Engineer: The target is a flavodoxin-like domain-containing protein from Methanosarcinales.

Its sequence is: MTKAVIVYATFNGYTKKMAEAIGEGLMGAGIEVKSIIATKAKANDLDDADVVILGCPTYGHNLLYGMKRFLLEMEKADVKGKIGAAFGSYEWSGESVSKIDTTMRYRFSMDMVEPLRLMGAHPTGLKDSNEFGRKIADKIKIGGI

The starting design is a 63-residue minibinder: NLEALEDRAEKLEMINEDLIDKRDNSGGGMKRYYERQLKKLEPIMEKLEARIEKLKAEIAAAQ

The two are predicted to dock like this:
């Protein structure tokens, strides 16, 4: 069974809800999902993942510490060529998602899905998050696992 | 000095995570209590992140 690992950081719980909705979209497509908060995630949590999905809100024009730490921790992981995705919400600028996408794409050589950026913490964004999970599943099926 | 601030940011993020979990698993007055604690923590975390970013910029400019 294809396995996706979602690692997320959250400030007020909204990015956590996005991660849950993405996970529901993936599970609806028959993909096994494990979701881990970034402050507790380790490189070996990615060992058996076919897909790595990272989420973080933009906080002070930057990433939350947990996600910064986890991106450094990912240097110990073997993720080259795996499918990757980045997501998050923002109030002013969406820099966190762009930083994650760029790092996964260019530093870790991952096969990235178009990132999901949502302005604000609106309930309708959870529908978009579920659809994002479905888009990731479509990429898995096209790429063949 | 930068390391100490980043360590504090990690601890505040973990406290924030714990409060979110307690809020989401509580109802009534306890849920409101945790919501208030989260609201109090928000500006503290924002100020610390701003301080960290300012210090990083000062270090970079000095090089």
């Amino acid at each position: 069974m294809t396995k996706a690992v979602i690692v997320y950081a959250t400030f007020n719980g909204y990015t956590k809800k996005m991660a849950e909705a993405i996970g529901e979209g993936l599970m609806g497509a028959g993909i096994e999902v494990k979701s881990i908060i970034a402050t507790k995630a380790k490189a070996n949590d990615l060992d058996d993942a076919d897909v790595v999905i990272l989420g973080c809100p933009t906080y002070g024009h930057n990433l939350l510490y947990g996600m910064k730490r986890f991106l450094l921790e990912m240097e110990k992981a073997d993720v080259k060529g795996k499918i990757g995705a980045a997501f998050g919400s923002y109030e002013w600028s969406g820099e966190s998602v762009s930083k994650i996408d760029t790092t996964m794409r260019y530093r870790f050589s991952m096969d990235m899905v178009e990132p999901l950026r949502l302005m604000g913490a609106h309930p309708t964004g959870l529908k978009d998050s579920n659809e994002f999970g479905r888009k990731i599943a479509d990429k898995i099926k096209i790429g063949g696992i | 000095n930068l390391e100490a601030l980043e360590d504090r940011a990690e601890k505040l993020e973990m406290i924030n995570e714990d409060l979110i979990d307690k809020r989401d698993n509580s109802g009534g007055g306890m849920k409101r209590y945790y919501e208030r604690q989260l609201k109090k923590l928000e500006p503290i975390m924002e100020k610390l992140e701003a301080r960290i970013e300012k210090l990083k910029a000062e270090i970079a400019a000095a090089q």

Where does it sit on the target?

Analyst: Every structure and outcome here is computed, and none is measured. The site includes the target's loop residues T10 to G13, strand residue I37, helical T39, and a patch around L64, Y65, G66, K68 and R69. The binder lays two helices across it.

Engineer: What happens to binding when the binder carries E42H?

Analyst: Predicted binding improves greatly. Both side chains rest against target F11 from helix 2, but histidine may suit that aromatic neighbour better than a charged carboxylate does. Contacts also shift elsewhere, including a new salt bridge from binder E10 to target R69, so the gain may not be purely local. This mutant becomes the baseline.

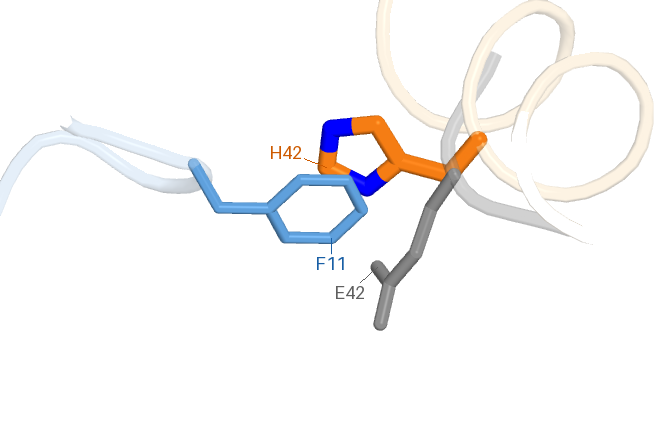
E42H beside target F11, with the old side chain in gray, the new one in orange and the target's residues in blue. The close-ups each come from a single predicted structure, whose polar contacts are dashed; only those that persist from model to model count as bonds in the text.

Engineer: What's the binding outcome of E6G?

Analyst: No meaningful shift is predicted. E6, on helix 1, leans on target Y65, which glycine hardly reaches. That contact seems to contribute little, and the baseline keeps E6.

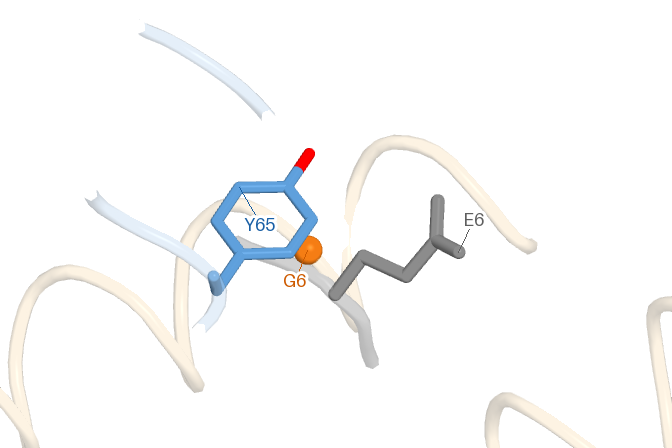
E6G beside target Y65.

Engineer: Is E13A likely to hurt the interaction?

Analyst: Yes, it is expected to hurt badly. From helix 1, E13 lies against target T39 and L64 and hydrogen-bonds to the backbone of Y65 and G66. Alanine only grazes T39, and losing those bonds probably explains much of the drop. E13 stays.

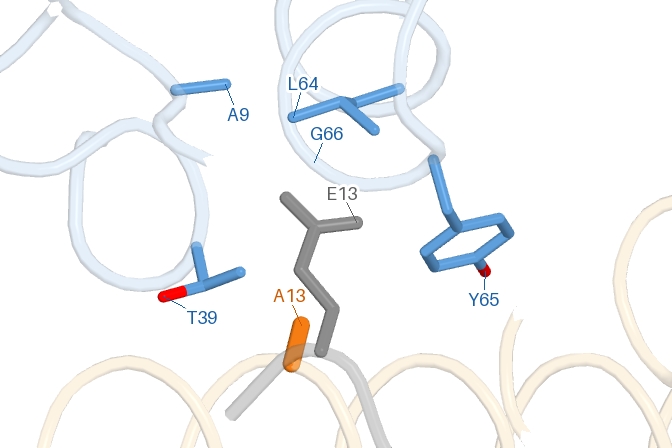
E13A with target T39, L64, Y65 and G66.

Engineer: Can the E17R mutant out-bind the baseline?

Analyst: No, it falls far short in the predictions. E17, on helix 1, touches target I37 and hydrogen-bonds to T39. A long, positive arginine may not fit there, but the mutant cannot be placed reliably on the target, so that remains a guess.

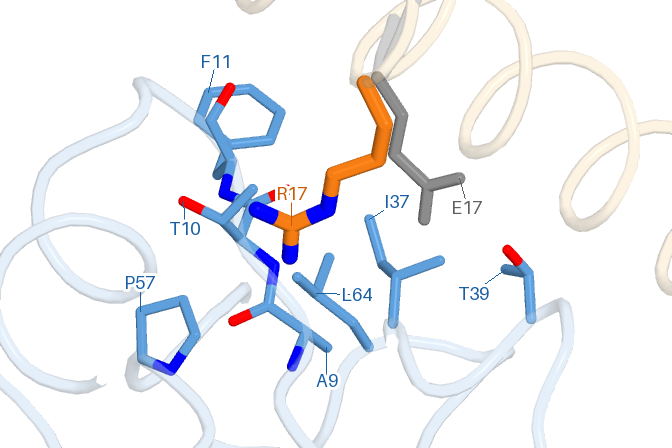
E17R laid onto the earlier design's pose, near target T10, F11, I37 and T39.

Engineer: How does binding respond to E10F?

Analyst: It is predicted to improve. Glutamate at this helix 1 position touches target Y65 and forms a salt bridge with R69. Phenylalanine gives up the bridge but spreads over T39, Y65, G66 and R69, and the broader packing plausibly outweighs the lost charge pair. F10 joins H42 in the baseline.

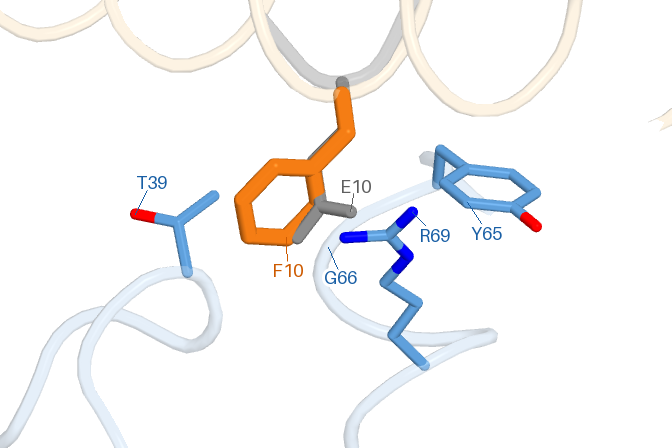
E10F with target T39, Y65, G66 and R69.

Engineer: What's the outcome of E6H?

Analyst: No real change in computed binding. In this baseline, E6 both touches and hydrogen-bonds to target Y65. Histidine does the same, which looks like an even trade, and the mutation is not kept.

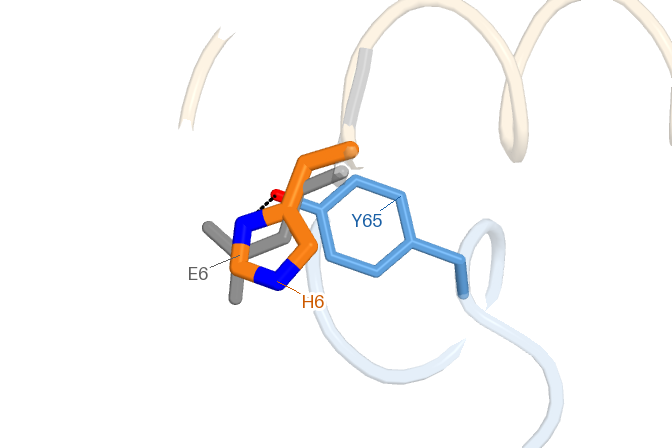
E6H beside target Y65.

Engineer: Would E6Q harm the interaction?

Analyst: No, the modelled interaction stays about the same. Glutamine remains against target Y65 without the hydrogen bond, which suggests that the bond is dispensable. The baseline is unchanged.

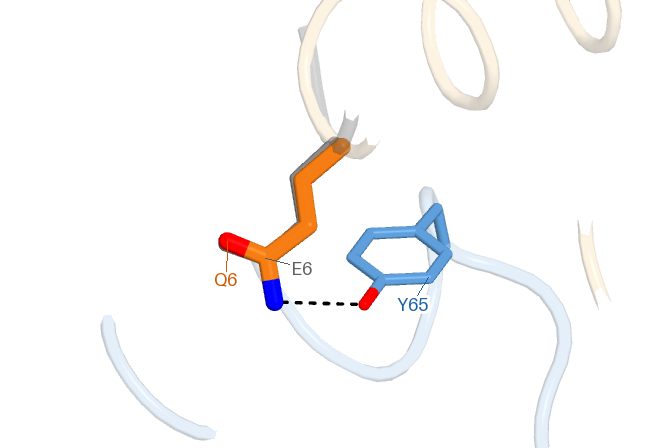
E6Q beside target Y65.

Engineer: Can E13Y beat the baseline?

Analyst: No, its predicted binding is far weaker. Tyrosine contacts target A9, T39, L64 and G66 and finds a hydrogen bond to the backbone of T10, but it loses glutamate's bonds to the backbone of Y65 and G66. The added packing apparently cannot replace a carboxylate there.

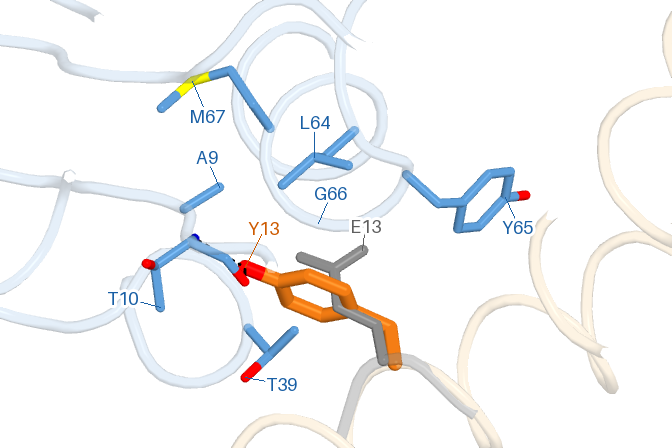
E13Y among target A9, T10, T39, L64, Y65 and G66.

Engineer: What happens when the binder carries E49Y?

Analyst: Binding is expected to improve. On helix 2, E49 forms a salt bridge with target K68, whereas tyrosine settles against F11, L64 and Y65. A ring probably suits those aromatic and aliphatic side chains by shielding them from water. Binder D24 also gains a salt bridge with target K16, which may contribute. Y49 is carried forward.

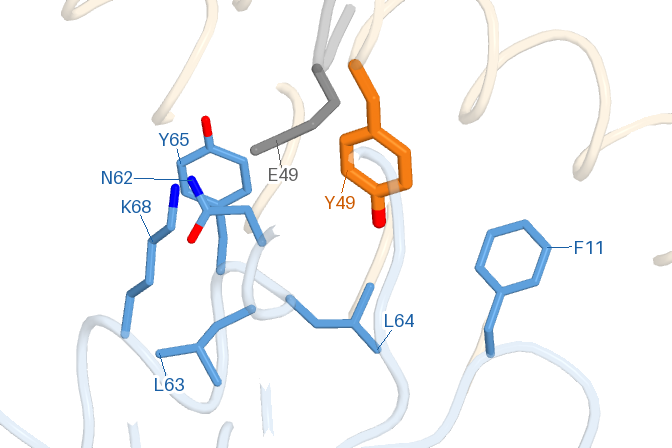
E49Y with target F11, L64, Y65 and K68.

Engineer: What comes of I52V?

Analyst: No meaningful shift in predicted binding. I52, on helix 2, rests on target Y65, and valine, one carbon smaller, only brushes it. Binder Y49 picks up a contact with target Y59, which might offset that loss. The baseline retains I52.

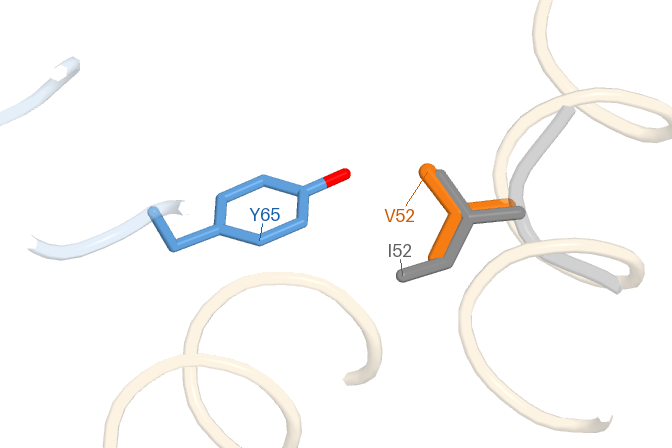
I52V beside target Y65.

Engineer: Is E13V likely to weaken binding?

Analyst: Yes, the predicted loss is large. Valine makes only glancing contact with target T39, Y65 and G66, and its side chain cannot form glutamate's hydrogen bonds to the target backbone. Its branching is also generally unfavorable in a helix.

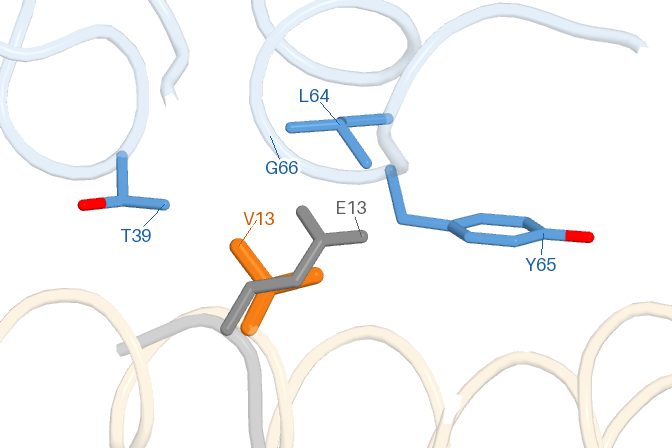
E13V with target T39, L64, Y65 and G66.

Engineer: Can the E13N mutant out-bind the baseline?

Analyst: No, it is computed to fall well short. Asparagine keeps the hydrogen bonds to the backbone of target Y65 and G66 and still touches Y65, though no longer L64. The contacts alone hardly explain so large a drop. Glutamate's charge and reach may matter as well, since a carboxylate generally accepts stronger hydrogen bonds than a neutral amide.

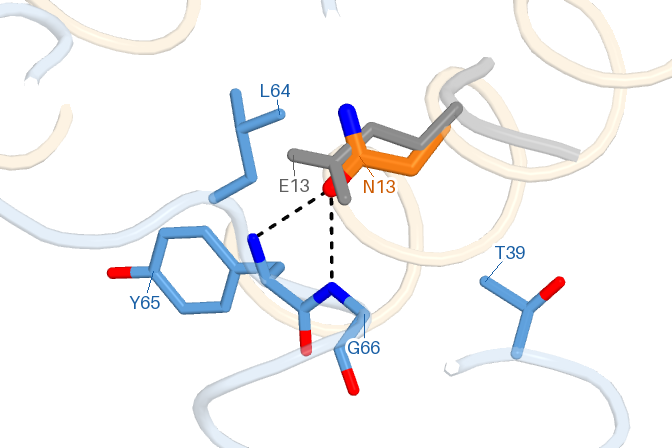
E13N with target T39, L64, Y65 and G66.

Engineer: What does E17D do to binding?

Analyst: It improves in the predictions. Aspartate keeps the contact with target I37 and the hydrogen bond to T39, although it no longer packs against T39. Next door, binder N16 gains a hydrogen bond to the backbone of target T10. The shorter acid may let helix 1 seat better against that loop. D17 enters the baseline.

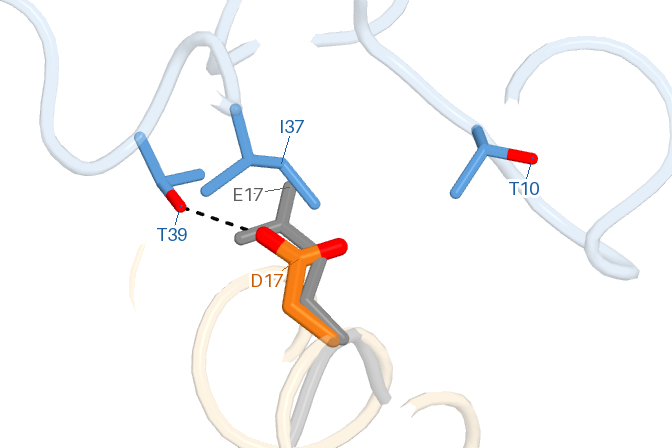
E17D with target T10, I37 and T39.

Engineer: What's the binding outcome of E6D?

Analyst: Essentially no change is predicted. Aspartate preserves the contact with target Y65 and adds a salt bridge with R69. Such pairs often yield little, because both charges are already well served by water. E6 remains.

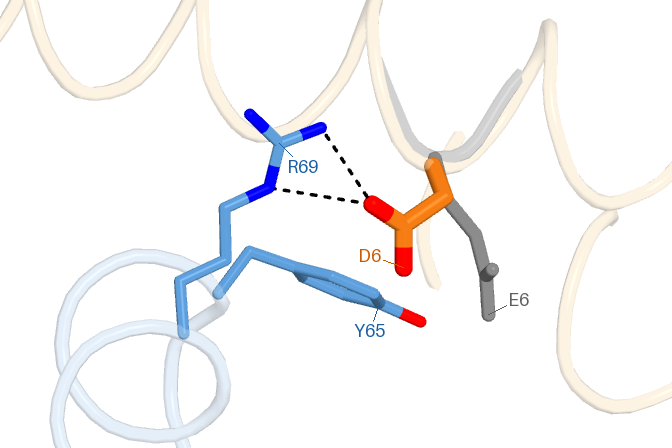
E6D with target Y65 and R69.

Engineer: Is F10D likely to hurt the interaction?

Analyst: Yes, modelled binding weakens. Aspartate pairs with target R69 but gives up the ring's packing across T39, Y65, G66 and R69, while binder D7 loses its own salt bridge to R69. As with glutamate at this position, a charge pair seems worth less than covering the patch.

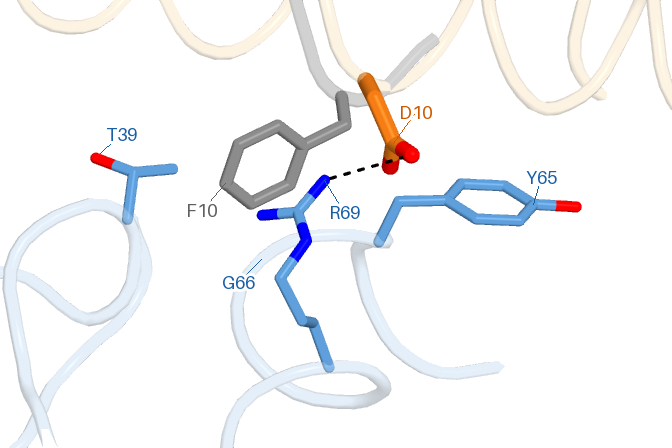
F10D with target T39, Y65, G66 and R69.

Engineer: Can E13I outdo the baseline?

Analyst: No, it is predicted to bind much more weakly. Isoleucine still meets target L64, but loses the contact with Y65 and the backbone bonds to Y65 and G66. Hydrophobic bulk appears to be a poor partner for those polar backbone groups.

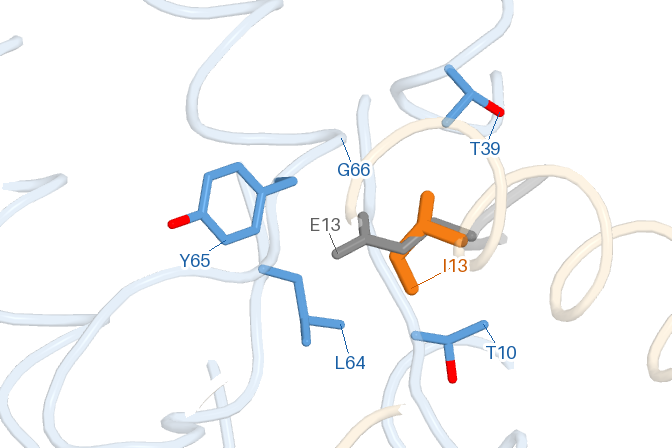
E13I with target T10, T39, L64, Y65 and G66.

Engineer: What happens to binding with E46V?

Analyst: It is expected to stay level. E46, on helix 2, lies against target F11, and valine scarcely reaches it. Binder H42 and M45 also cover F11, which may make this contact redundant. The baseline keeps E46.

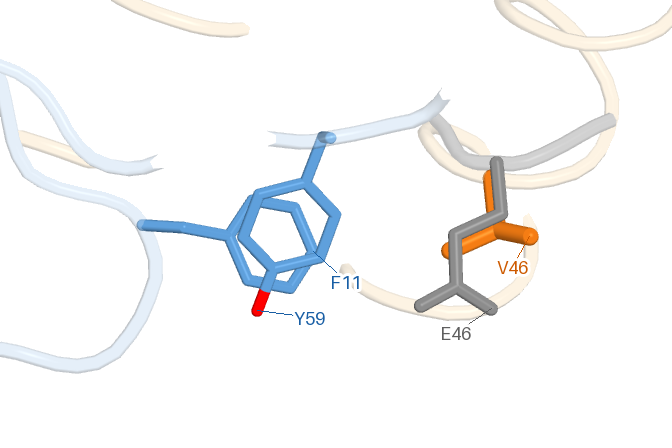
E46V with target F11 and Y59.

Engineer: What's the outcome of F10N?

Analyst: A reduction in predicted binding. Asparagine only skims target T39, Y65, G66 and R69, where phenylalanine lies snugly, and the salt bridge from binder D7 to target R69 is again lost. Since a neutral polar residue falls behind just as the acids do, the missing ring is the likelier cause than charge.

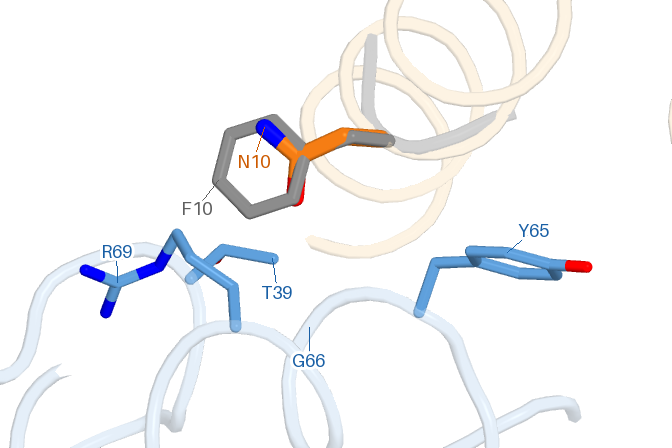
F10N with target T39, Y65, G66 and R69.

Engineer: Which design comes out best overall?

Analyst: The one combining E42H, E10F, E49Y and E17D. Its predicted binding is far better than the starting design's, and its interface is modelled with confidence.

Its sequence is: NLEALEDRAFKLEMINDDLIDKRDNSGGGMKRYYERQLKKLHPIMEKLYARIEKLKAEIAAAQ

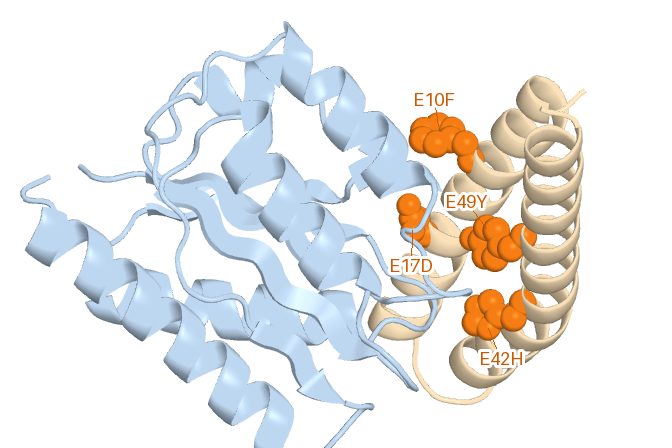
The whole final complex, with the target in pale blue, the binder in pale orange and the side chains that differ from the start as orange spheres.

Engineer: So what does this target want from a binder?

Analyst: The predictions favor two acidic anchors on helix 1. One is glutamate at binder position 13, reaching the backbone of target Y65 and G66. Alanine, valine, isoleucine, tyrosine and asparagine all cost heavily there. The other is at position 17, bonding to target T39, where aspartate does better than glutamate and arginine should be avoided.

Around those anchors, they favor rings over acids: phenylalanine at binder position 10 across target T39, Y65, G66 and R69, histidine at 42 against target F11, and tyrosine at 49 against target L64 and Y65. Trading the ring at 10 or 49 for a salt bridge is unfavorable, as is a small polar residue at 10. Binder positions 6, 46 and 52 tolerate the mutations tried, with no predicted gain from any of them.